# Nanobody Mutations Against a Bacterial Sulfurtransferase

The target is a sulfurtransferase from Halalkalibacter akibai.

Target sequence: MPVNGINYFDLESDQLRKEVVLVDVRDYNGATKLPVEGVIHLPFAYIKRHFREIKSKEVVLVVSDPILLNLSVRFLRRKGFHVIGCYRPDHLVIQESEVKQVKA

Starting nanobody: QVQLQESGGGLVQAGGSLRLSCAVSGITISTYYLYWYRQAPGKQRELVAIITTNGLTYYADSAKGRFTISRDNTKNTVYLQMDNLKPEDTAVYYCNAEDDYDDYWGQGTQVTVSS

The two are predicted to dock like this:
């Protein structure tokens, strides 16, 4: 499946089935700045050695940007994972700032 | 038969620059994603930079703004330009070529940054 077909999740309002594992592939600094609860933190820099630690084949990715998303989806799909969506914590903050600025 | 051969490492003072090269034989790199990884003593091997088949780049946070990955498909070579080097950059640097079926690694080149 093409990477551009990935669903975006809002973890505050969207429910995930118990079988879905939330995998945070952001580097340490990004993950520390905007922490996400309930993740397996597996930075993309180390994913080739550690992807077997992901206990389910159904995953939602926490990512910092679309390039990281594309790379992570490509890697995990080749390893047999079903990437059903992603969550971008910093994207929501940027959108709200843009809306407030435009209305002013 | 497939060989990835890194070169350009060495000893450099902090603030200096190095350019790593990875000459590839036995395959044509144009259809491969190309990577630089590094491993410091006592640490895990970590990603430094990626360049895709279409030329898009991605950098680990530790490399952003200082390192530049590039590829030259006509010379079958991938490069890592490293500027403003820090002692923390001391490591063995590896190139890696990957497509849907293959995952090839070089043997590495040592980079040592003195303070």
């Amino acid at each position: 499946m093409p990477v551009n077909g990935i669903n975006y999740f809002d973890l505050e309002s969207d429910q995930l089935r118990k079988e879905v594992v939330l995998v945070d592939v952001r580097d340490y600094n990004g993950a520390t700045k905007l922490p996400v609860e309930g993740v397996i933190h597996l930075p993309f820099a180390y994913i080739k050695r550690h992807f077997r630690e992901i206990k389910s084949k159904e995953v939602v990715l926490v990512v910092s940007d679309p390039i990281l998303l594309n790379l992570s989806v490509r890697f995990l799909r080749r390893k047999g994972f079903h990437v059903i969506g992603c969550y971008r914590p910093d994207h929501l903050v940027i959108q709200e700032s843009e809306v407030k600025q435009v209305k002013a | 038969q497939v060989q990835l051969q890194e070169s350009g490492g060495g000893l450099v003072q902090a603030g200096g620059s190095l350019r790593l090269s990875c000459a590839v034989s036995g395959i044509t790199i144009s259809t491969y994603y190309l990577y630089w990884y590094r491993q410091a003593p006592g640490k895990q091997r970590e990603l430094v930079a990626i360049i895709t088949t279409n030329g898009l780049t991605y950098y680990a946070d530790s490399a952003k703004g200082r390192f530049t990955i590039s590829r030259d498909n006509t010379k079958n070579t991938v490069y890592l330009q490293m500027d403003n080097l820090k002692p923390e950059d001391t490591a063995v640097y590896y190139c890696n070529a990957e497509d849907d079926y293959d995952d090839y690694w070089g043997q590495g080149t040592q980079v040592t940054v003195s303070s």

Structures and binding outcomes alike are computed estimates, and none has been tested in the laboratory.

## Trial 1: I50A/D100Y

The predicted effect of I50A/D100Y on binding was strongly negative. The template here was the starting nanobody, and residues in both proteins are counted straight along the chain. Binder residue I50, in CDR2, had rested against F44 and L71 of the target. D100, in CDR3, had only grazed the target's R74 and R78. With both mutations in place, the model no longer settled on a placement for the binder, so no new contacts could be read. A likely reason is that A50 offered less nonpolar surface to F44 and L71, while Y100 gave up a negative charge near two arginines. The pair cannot be separated, and the template stayed as it was.

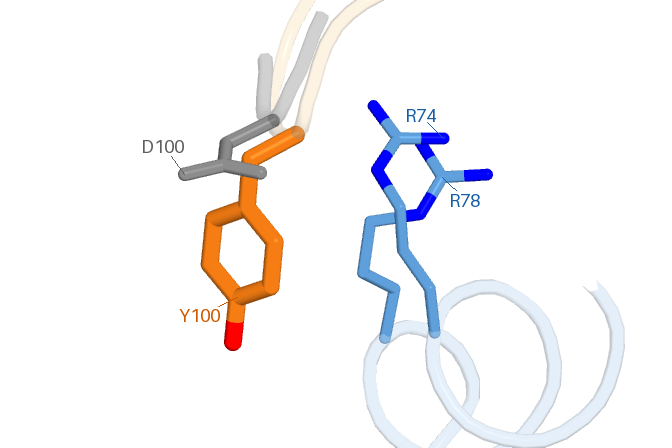
Close-up of D100Y, the variant laid onto the earlier design's pose, with the old side chain in gray, the new one in orange and target residues R74 and R78 in blue. The close-ups each come from a single predicted structure, whose polar contacts are dashed; the text goes by what most predictions agree on, which may be fewer bonds.

## Trial 2: I50M/N96E

With I50M/N96E, the variant was expected to fall far short of the template in binding the target. I50 had sat against the target's F44 and L71, and N96, in CDR3, had formed a hydrogen bond to the target's K48. Neither M50 nor E96 could be assigned a contact, because the predicted placement of the nanobody became unreliable. The contacts do not explain this result. M is nonpolar like I, and an acid near a lysine is reasonable on paper. Nor does the trial show which mutation did the harm. The template was kept.

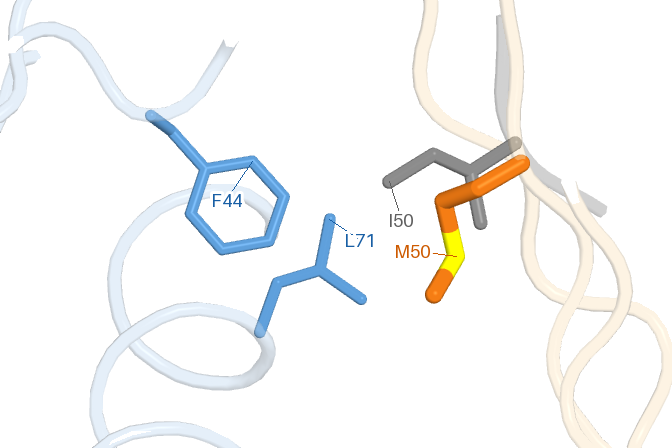
Close-up of I50M with target residues F44 and L71.

## Trial 3: E98S/D103R

The modeled complex suggested that E98S/D103R, versus the template, greatly loosened binding to the target. Both positions lie in CDR3, and both had carried negative charge into a positive patch of the target. E98 had made salt bridges with K48, R74 and R78 and had also rested against R78, while D103 had made a salt bridge with K48. After the change, the model gave no trustworthy arrangement of the two proteins. The probable cause is charge: S98 is neutral, and R103 would repel K48. The two effects were not isolated, and the template did not change.

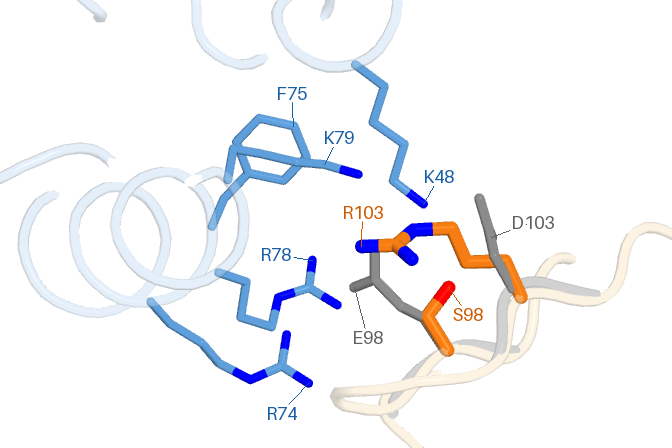
Close-up of E98S and D103R, the variant laid onto the earlier design's pose, with target residues K48, R74, F75, R78 and K79.

## Trial 4: Y35I/Y58N

The predicted effect of Y35I/Y58N on binding was strongly negative. Y35, in CDR1, had merely brushed the target's K48 and R74. Y58, in CDR2, had been more involved, lying against I67, L68 and L71, a nonpolar stretch of the target. The model lost its grip on how the variant would sit, so the fate of both contacts is unknown. N58 is smaller and more polar than tyrosine, which probably suited those nonpolar neighbors poorly, but the share owed to Y35I remains open. The template carried on unaltered.

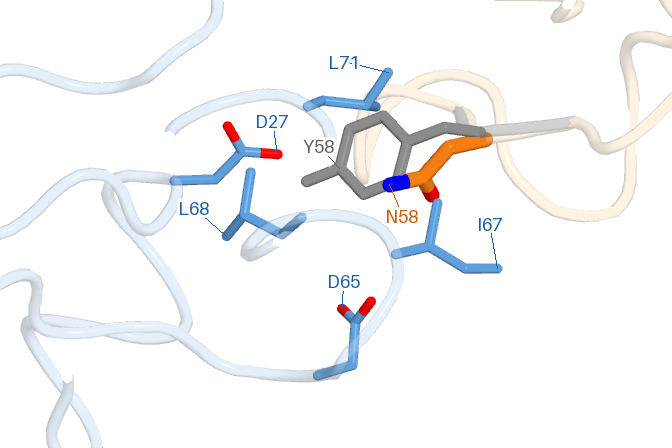
Close-up of Y58N, the variant laid onto the earlier design's pose, with target residues D27, D65, I67, L68 and L71.

## Trial 5: I50R/D103E

With I50R/D103E, the variant was expected to fall far short of the template in binding the target. The template's I50 had covered parts of F44 and L71 on the target, and its D103 had paired with the target's K48 in a salt bridge. No dependable binding arrangement emerged for the variant. D103E kept the negative charge, whereas I50R placed a positive charge where a nonpolar side chain had faced nonpolar neighbors. That makes I50R the likelier source of trouble, though this trial alone cannot prove it. The template remained the same.

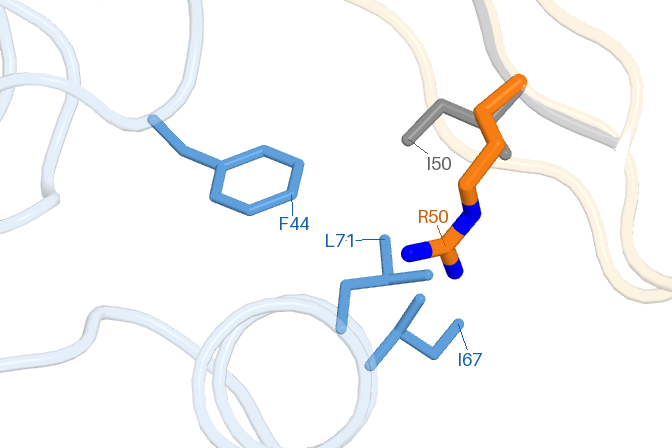
Close-up of I50R, the variant laid onto the earlier design's pose, with target residues F44, I67 and L71.

## Trial 6: D99Y/D100P

The modeled complex suggested that D99Y/D100P, versus the template, greatly loosened binding to the target. These neighbors in CDR3 had both lightly touched the target's R74 and R78. Once they were replaced, the model could not place the nanobody with any certainty. Two negative charges had been removed beside two arginines, and the lost attraction may well account for the result. Proline also restricts the backbone, so the contribution of each mutation is unclear. The template was not replaced.

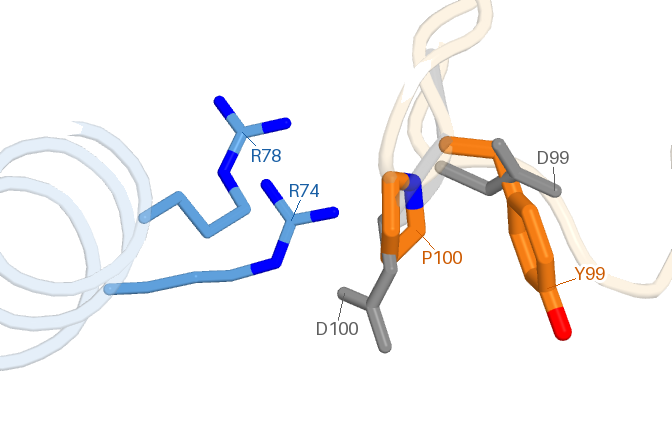
Close-up of D99Y and D100P, the variant laid onto the earlier design's pose, with target residues R74 and R78.

## Trial 7: Y35I/E98W

The predicted effect of Y35I/E98W on binding was positive. E98 had held salt bridges with the target's K48, R74 and R78. W98 gave these up and instead lay against K48 and L71. I35 exchanged a faint touch on K48 and R74 for an equally faint one on F44.

The nanobody also shifted on the target. Its Y37 moved from K48 to A45, and I50 and T52 both came to rest on I67. In return, Y33 no longer sat against R74, and Q44 lost its hydrogen bond to the target's H50. The broad aromatic surface of W98 may have repaid the lost charge pairing, but the two mutations were not tested apart. Both entered the template.

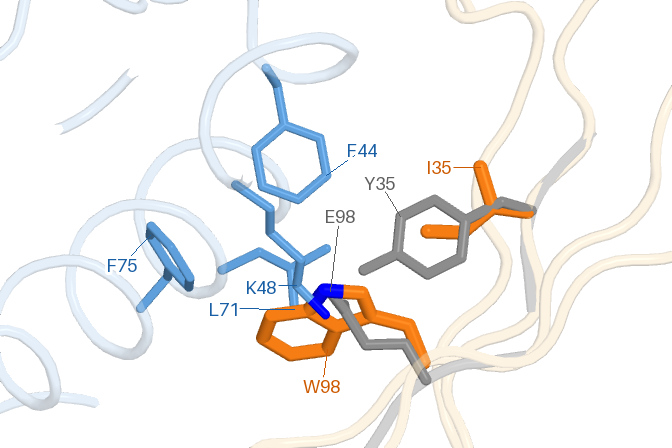
Close-up of Y35I and E98W, the old binder laid onto the new pose, with target residues F44, K48, L71 and F75.

## Trial 8: W98D/D102Y

With W98D/D102Y, the variant was expected to equal the template in binding the target. W98 had rested on K48 and L71 of the target. D98 left that packing behind and formed salt bridges with K48 and R78. D102, also in CDR3, had barely met K48, and Y102 made no lasting contact at all. The new charge pairing at position 98 plausibly balanced the lost aromatic packing. With no predicted gain, the template kept W98 and D102.

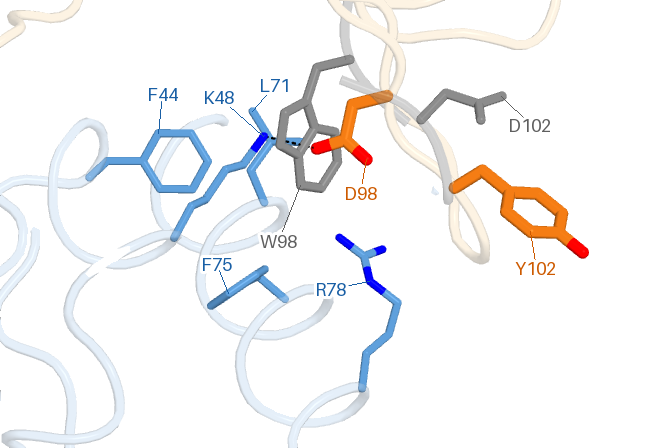
Close-up of W98D and D102Y with target residues F44, K48, L71, F75 and R78.

## Trial 9: D102Y/D103Q

The modeled complex suggested that D102Y/D103Q, versus the template, loosened binding to the target. D103 had both rested on the target's K48 and formed a salt bridge with it. Q103 kept the packing but not the salt bridge. Y102 gained a hydrogen bond to K48 through its backbone, where D102 had scarcely touched that lysine.

The nanobody shifted as well: its Q44 reached the target's Y28, its E46 formed a hydrogen bond to N29, and its R45 moved away from the like-charged R49. These gains did not rescue the variant. Losing the negative charge opposite K48 is a plausible reason. The template was left alone.

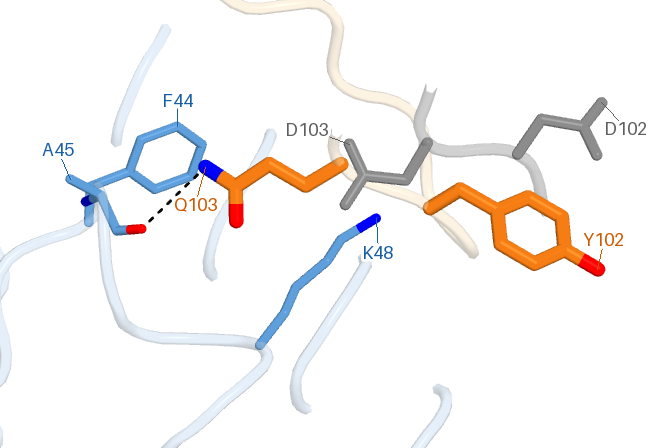
Close-up of D102Y and D103Q with target residues F44, A45 and K48.

## Trial 10: D100E

The predicted effect of D100E on binding was positive. In the template, D100 had formed a salt bridge with the target's R74. E100 preserved it and also rested against both R74 and R78. Elsewhere, the binder's Y33 gained a hydrogen bond to R74. Glutamate carries the same charge as aspartate on a longer side chain, which probably helped it cover the two arginines. As the only mutation in the trial, D100E can take the credit for the predicted improvement, and it joined the template.

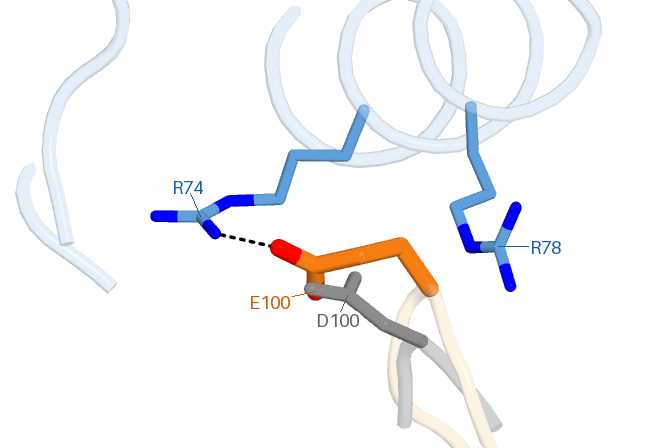
Close-up of D100E with target residues R74 and R78.

## Trial 11: Y33Q/I50L

With Y33Q/I50L, the variant was expected to fall far short of the template in binding the target. Y33, in CDR1, had formed hydrogen bonds to the target's N70 and R74 while resting on L71 and R74. I50 had lain against I67 and L71. The nanobody moved in the model, and neither Q33 nor L50 found a stable partner. Y58 also came away from I67, and D103 lost its salt bridge with K48. Q33 is more polar than tyrosine and may have been a poor match for L71, but L50 is so close to isoleucine that its part is hard to judge. The template stood.

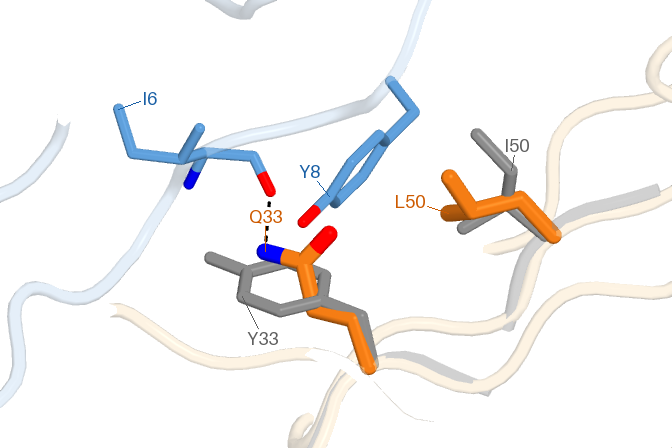
Close-up of Y33Q and I50L, the old binder laid onto the new pose, with target residues I6 and Y8.

## Trial 12: Y33V/L56R

The modeled complex suggested that Y33V/L56R, versus the template, tightened binding to the target. V33 gave up the tyrosine's hydrogen bonds to N70 and R74 and its packing on R74, keeping only its place against the target's L71. At position 56, in CDR2, leucine and arginine alike just skimmed I67. On contacts alone, the variant had lost more than it gained, so they do not explain the predicted improvement. Nor can it be assigned to one mutation. Both V33 and R56 were carried into the template.

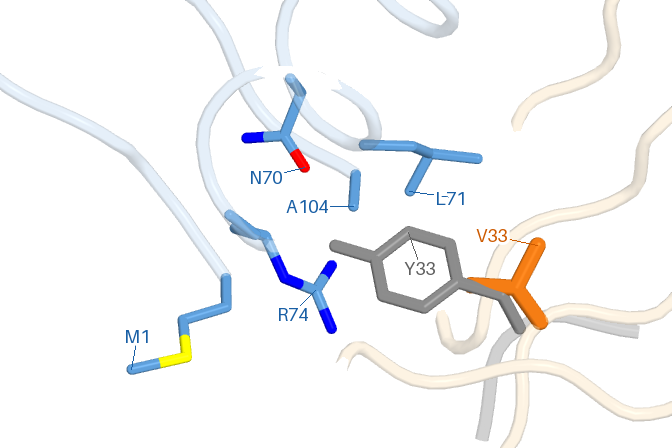
Close-up of Y33V with target residues M1, N70, L71, R74 and A104.

## Trial 13: I50K/Y58G

The predicted effect of I50K/Y58G on binding was strongly negative. In the template, I50 had rested on the target's I67 and L71, and Y58 had covered D65, I67 and L68. The variant's position on the target could not be predicted reliably. K50 would set a charge among nonpolar residues, and G58 has no side chain with which to cover them, so either change could plausibly do damage. Their separate effects are unknown. The template went forward untouched.

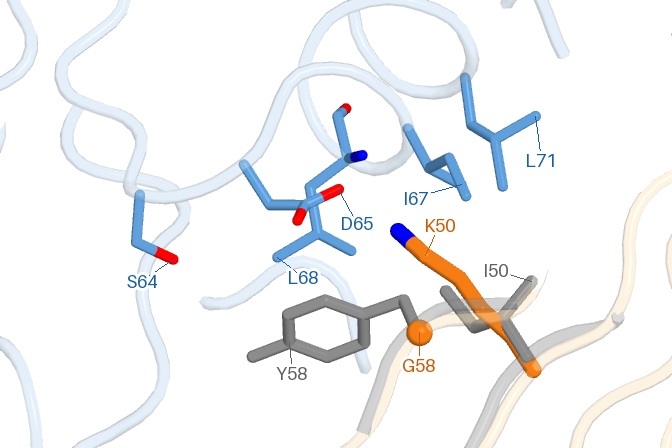
Close-up of I50K and Y58G, the variant laid onto the earlier design's pose, with target residues S64, D65, I67, L68 and L71.

## Trial 14: R56K/D103L

With R56K/D103L, the variant was expected to fall far short of the template in binding the target. R56 had made only slight contact with the target's I67, while D103 had rested on K48. The model offered no settled pose from which to read the replacements. R56K keeps the positive charge, but D103L removes a negative one beside a lysine, so the second mutation is the more likely culprit. That remains an inference from a joint change. The template held.

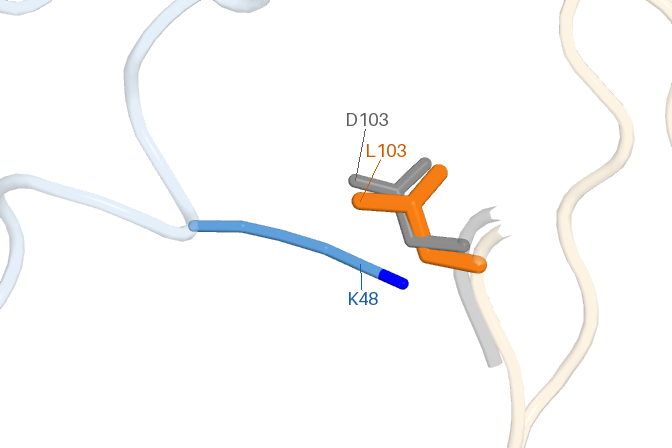
Close-up of D103L, the variant laid onto the earlier design's pose, with target residue K48.

## Trial 15: W98E

The modeled complex suggested that W98E, versus the template, greatly loosened binding to the target. W98 had lain across F44, K48 and L71 of the target. With E98, no credible placement remained. This mutation was made alone, so the predicted loss belongs to it. Glutamate lacks the aromatic surface that had covered F44 and L71, which may be the reason. Still, W98D/D102Y had been predicted to cost nothing in an earlier template, and the contacts do not show why the two acids behaved so differently. W98 stayed in the template.

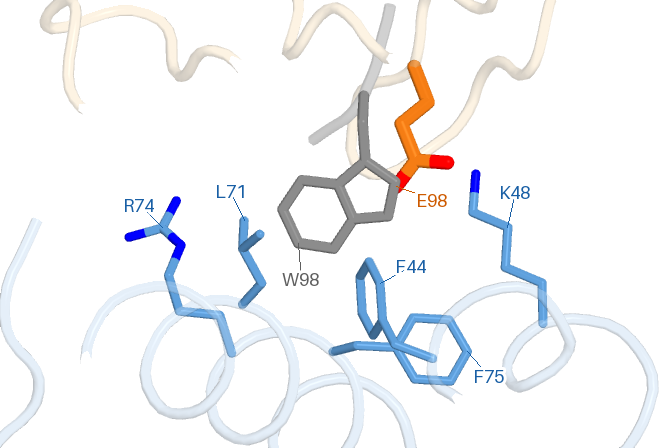
Close-up of W98E with target residues F44, K48, L71, R74 and F75.

## Trial 16: N54M

The predicted effect of N54M on binding was neutral. N54 belongs to CDR2 but had no lasting contact with the target, and M54 found none either. A position that does not engage the target would be expected to matter little, even when a polar side chain gives way to a larger nonpolar one. The template retained N54.

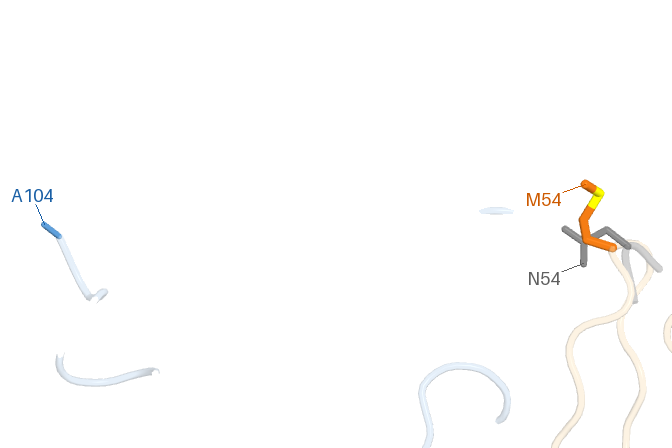
Close-up of N54M with target residue A104.

## Trial 17: T52I/Y101K

With T52I/Y101K, the variant was expected to fall short of the template in binding the target. T52, in CDR2, had rested on the target's I67, and I52 did the same. At position 101, in CDR3, the tyrosine had lain against R78, whereas K101 hardly reached it. Lysine and arginine are both positively charged, so repulsion may have weakened this contact. The contacts point toward Y101K, although the mutations were only tried together. The template was retained.

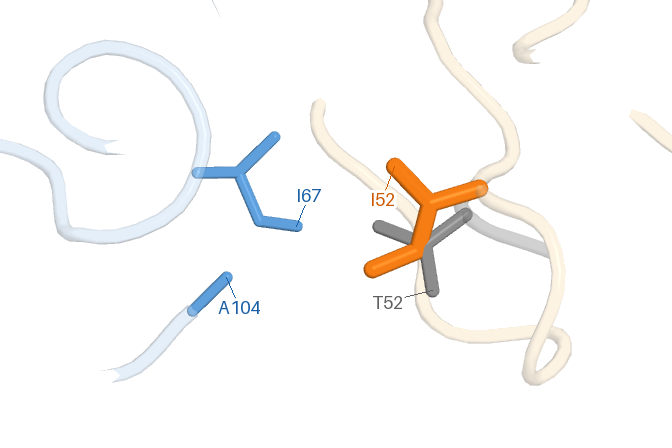
Close-up of T52I with target residues I67 and A104.

## Trial 18: Y101G

The modeled complex suggested that Y101G, versus the template, greatly loosened binding to the target. Y101 had covered part of the target's R78, and G101 left only a trace of that contact. The effect spread beyond CDR3, as I50 and T52 both lost their hold on I67. Glycine has no side chain to replace the tyrosine's surface, which probably explains the local loss. Because nothing else was mutated, the predicted harm can be assigned to Y101G. Y101 remained in the template.

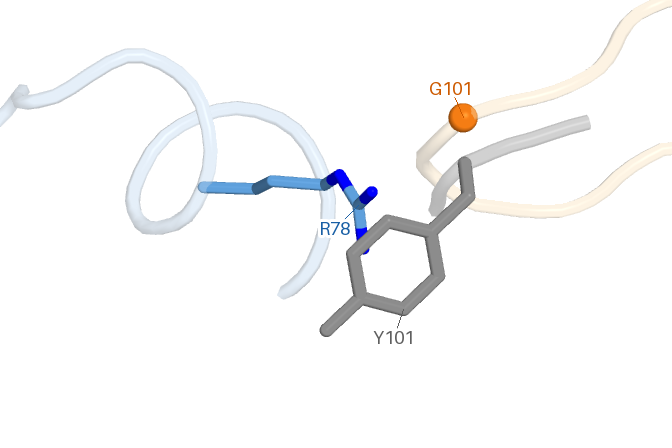
Close-up of Y101G with target residue R78.

## Trial 19: T52F/D103R

The predicted effect of T52F/D103R on binding was strongly negative. T52 had rested on the target's I67, and D103 on its K48. The variant yielded no pose firm enough to show what F52 or R103 touched. R103 would bring a positive charge toward the positive K48, a likely source of repulsion. F52 might have contributed too, and the trial cannot tell. The template was unchanged.

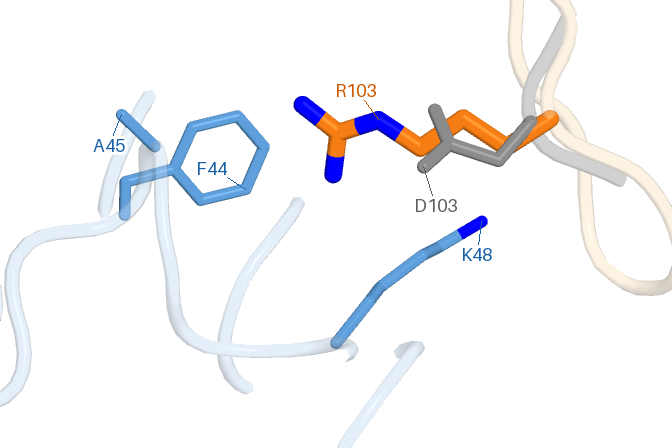
Close-up of D103R, the variant laid onto the earlier design's pose, with target residues F44, A45 and K48.

## The Final Design

The overall best was the template that emerged from trial 12, carrying Y33V, Y35I, L56R, E98W and D100E. It was predicted to bind far better than the starting nanobody, with a confidently modeled interface.

Final nanobody: QVQLQESGGGLVQAGGSLRLSCAVSGITISTYVLIWYRQAPGKQRELVAIITTNGRTYYADSAKGRFTISRDNTKNTVYLQMDNLKPEDTAVYYCNAWDEYDDYWGQGTQVTVSS

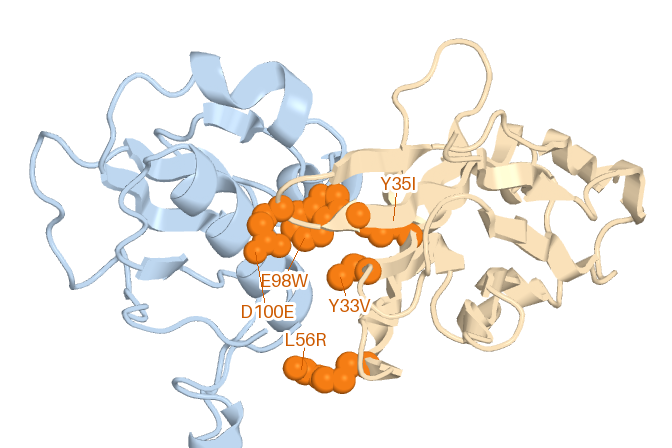
The whole final complex, with the target in pale blue, the binder in pale orange and the side chains that differ from the start shown as orange spheres.

## What This Target Wants From a Binder

The predictions favor a nanobody that joins nonpolar packing to well-placed negative charge. The nonpolar part centers on the target's F44, I67, L68 and L71. Binder position 50 faces I67 and L71, and isoleucine is the safest choice there: A, M, R, L and K all accompanied large predicted losses, though always beside a second mutation. Y58 deserves similar care, since N and G fared badly under the same caveat. V33 and I35 suit this surface in the final design, but each arrived with a partner.

At position 98, tryptophan covers F44, K48 and L71. Replacing it with glutamate alone was predicted to be very harmful, while aspartate was tolerated in one paired trial, so acids there are a gamble.

The positive part comprises K48, R74 and R78. Position 100 favors an acid, with glutamate predicted to improve on aspartate by itself. Position 103 also appears to favor aspartate, as every replacement accompanied a predicted loss, though never alone. Y101 should keep its broad side chain against R78; glycine was clearly unfavorable on its own, and lysine did poorly in a pair.

Position 54 looks free to vary, at least to methionine. Above all, the predictions advise against placing positive charge near K48 or R78, putting charge at position 50, or stripping away the side chains that cover the nonpolar patch.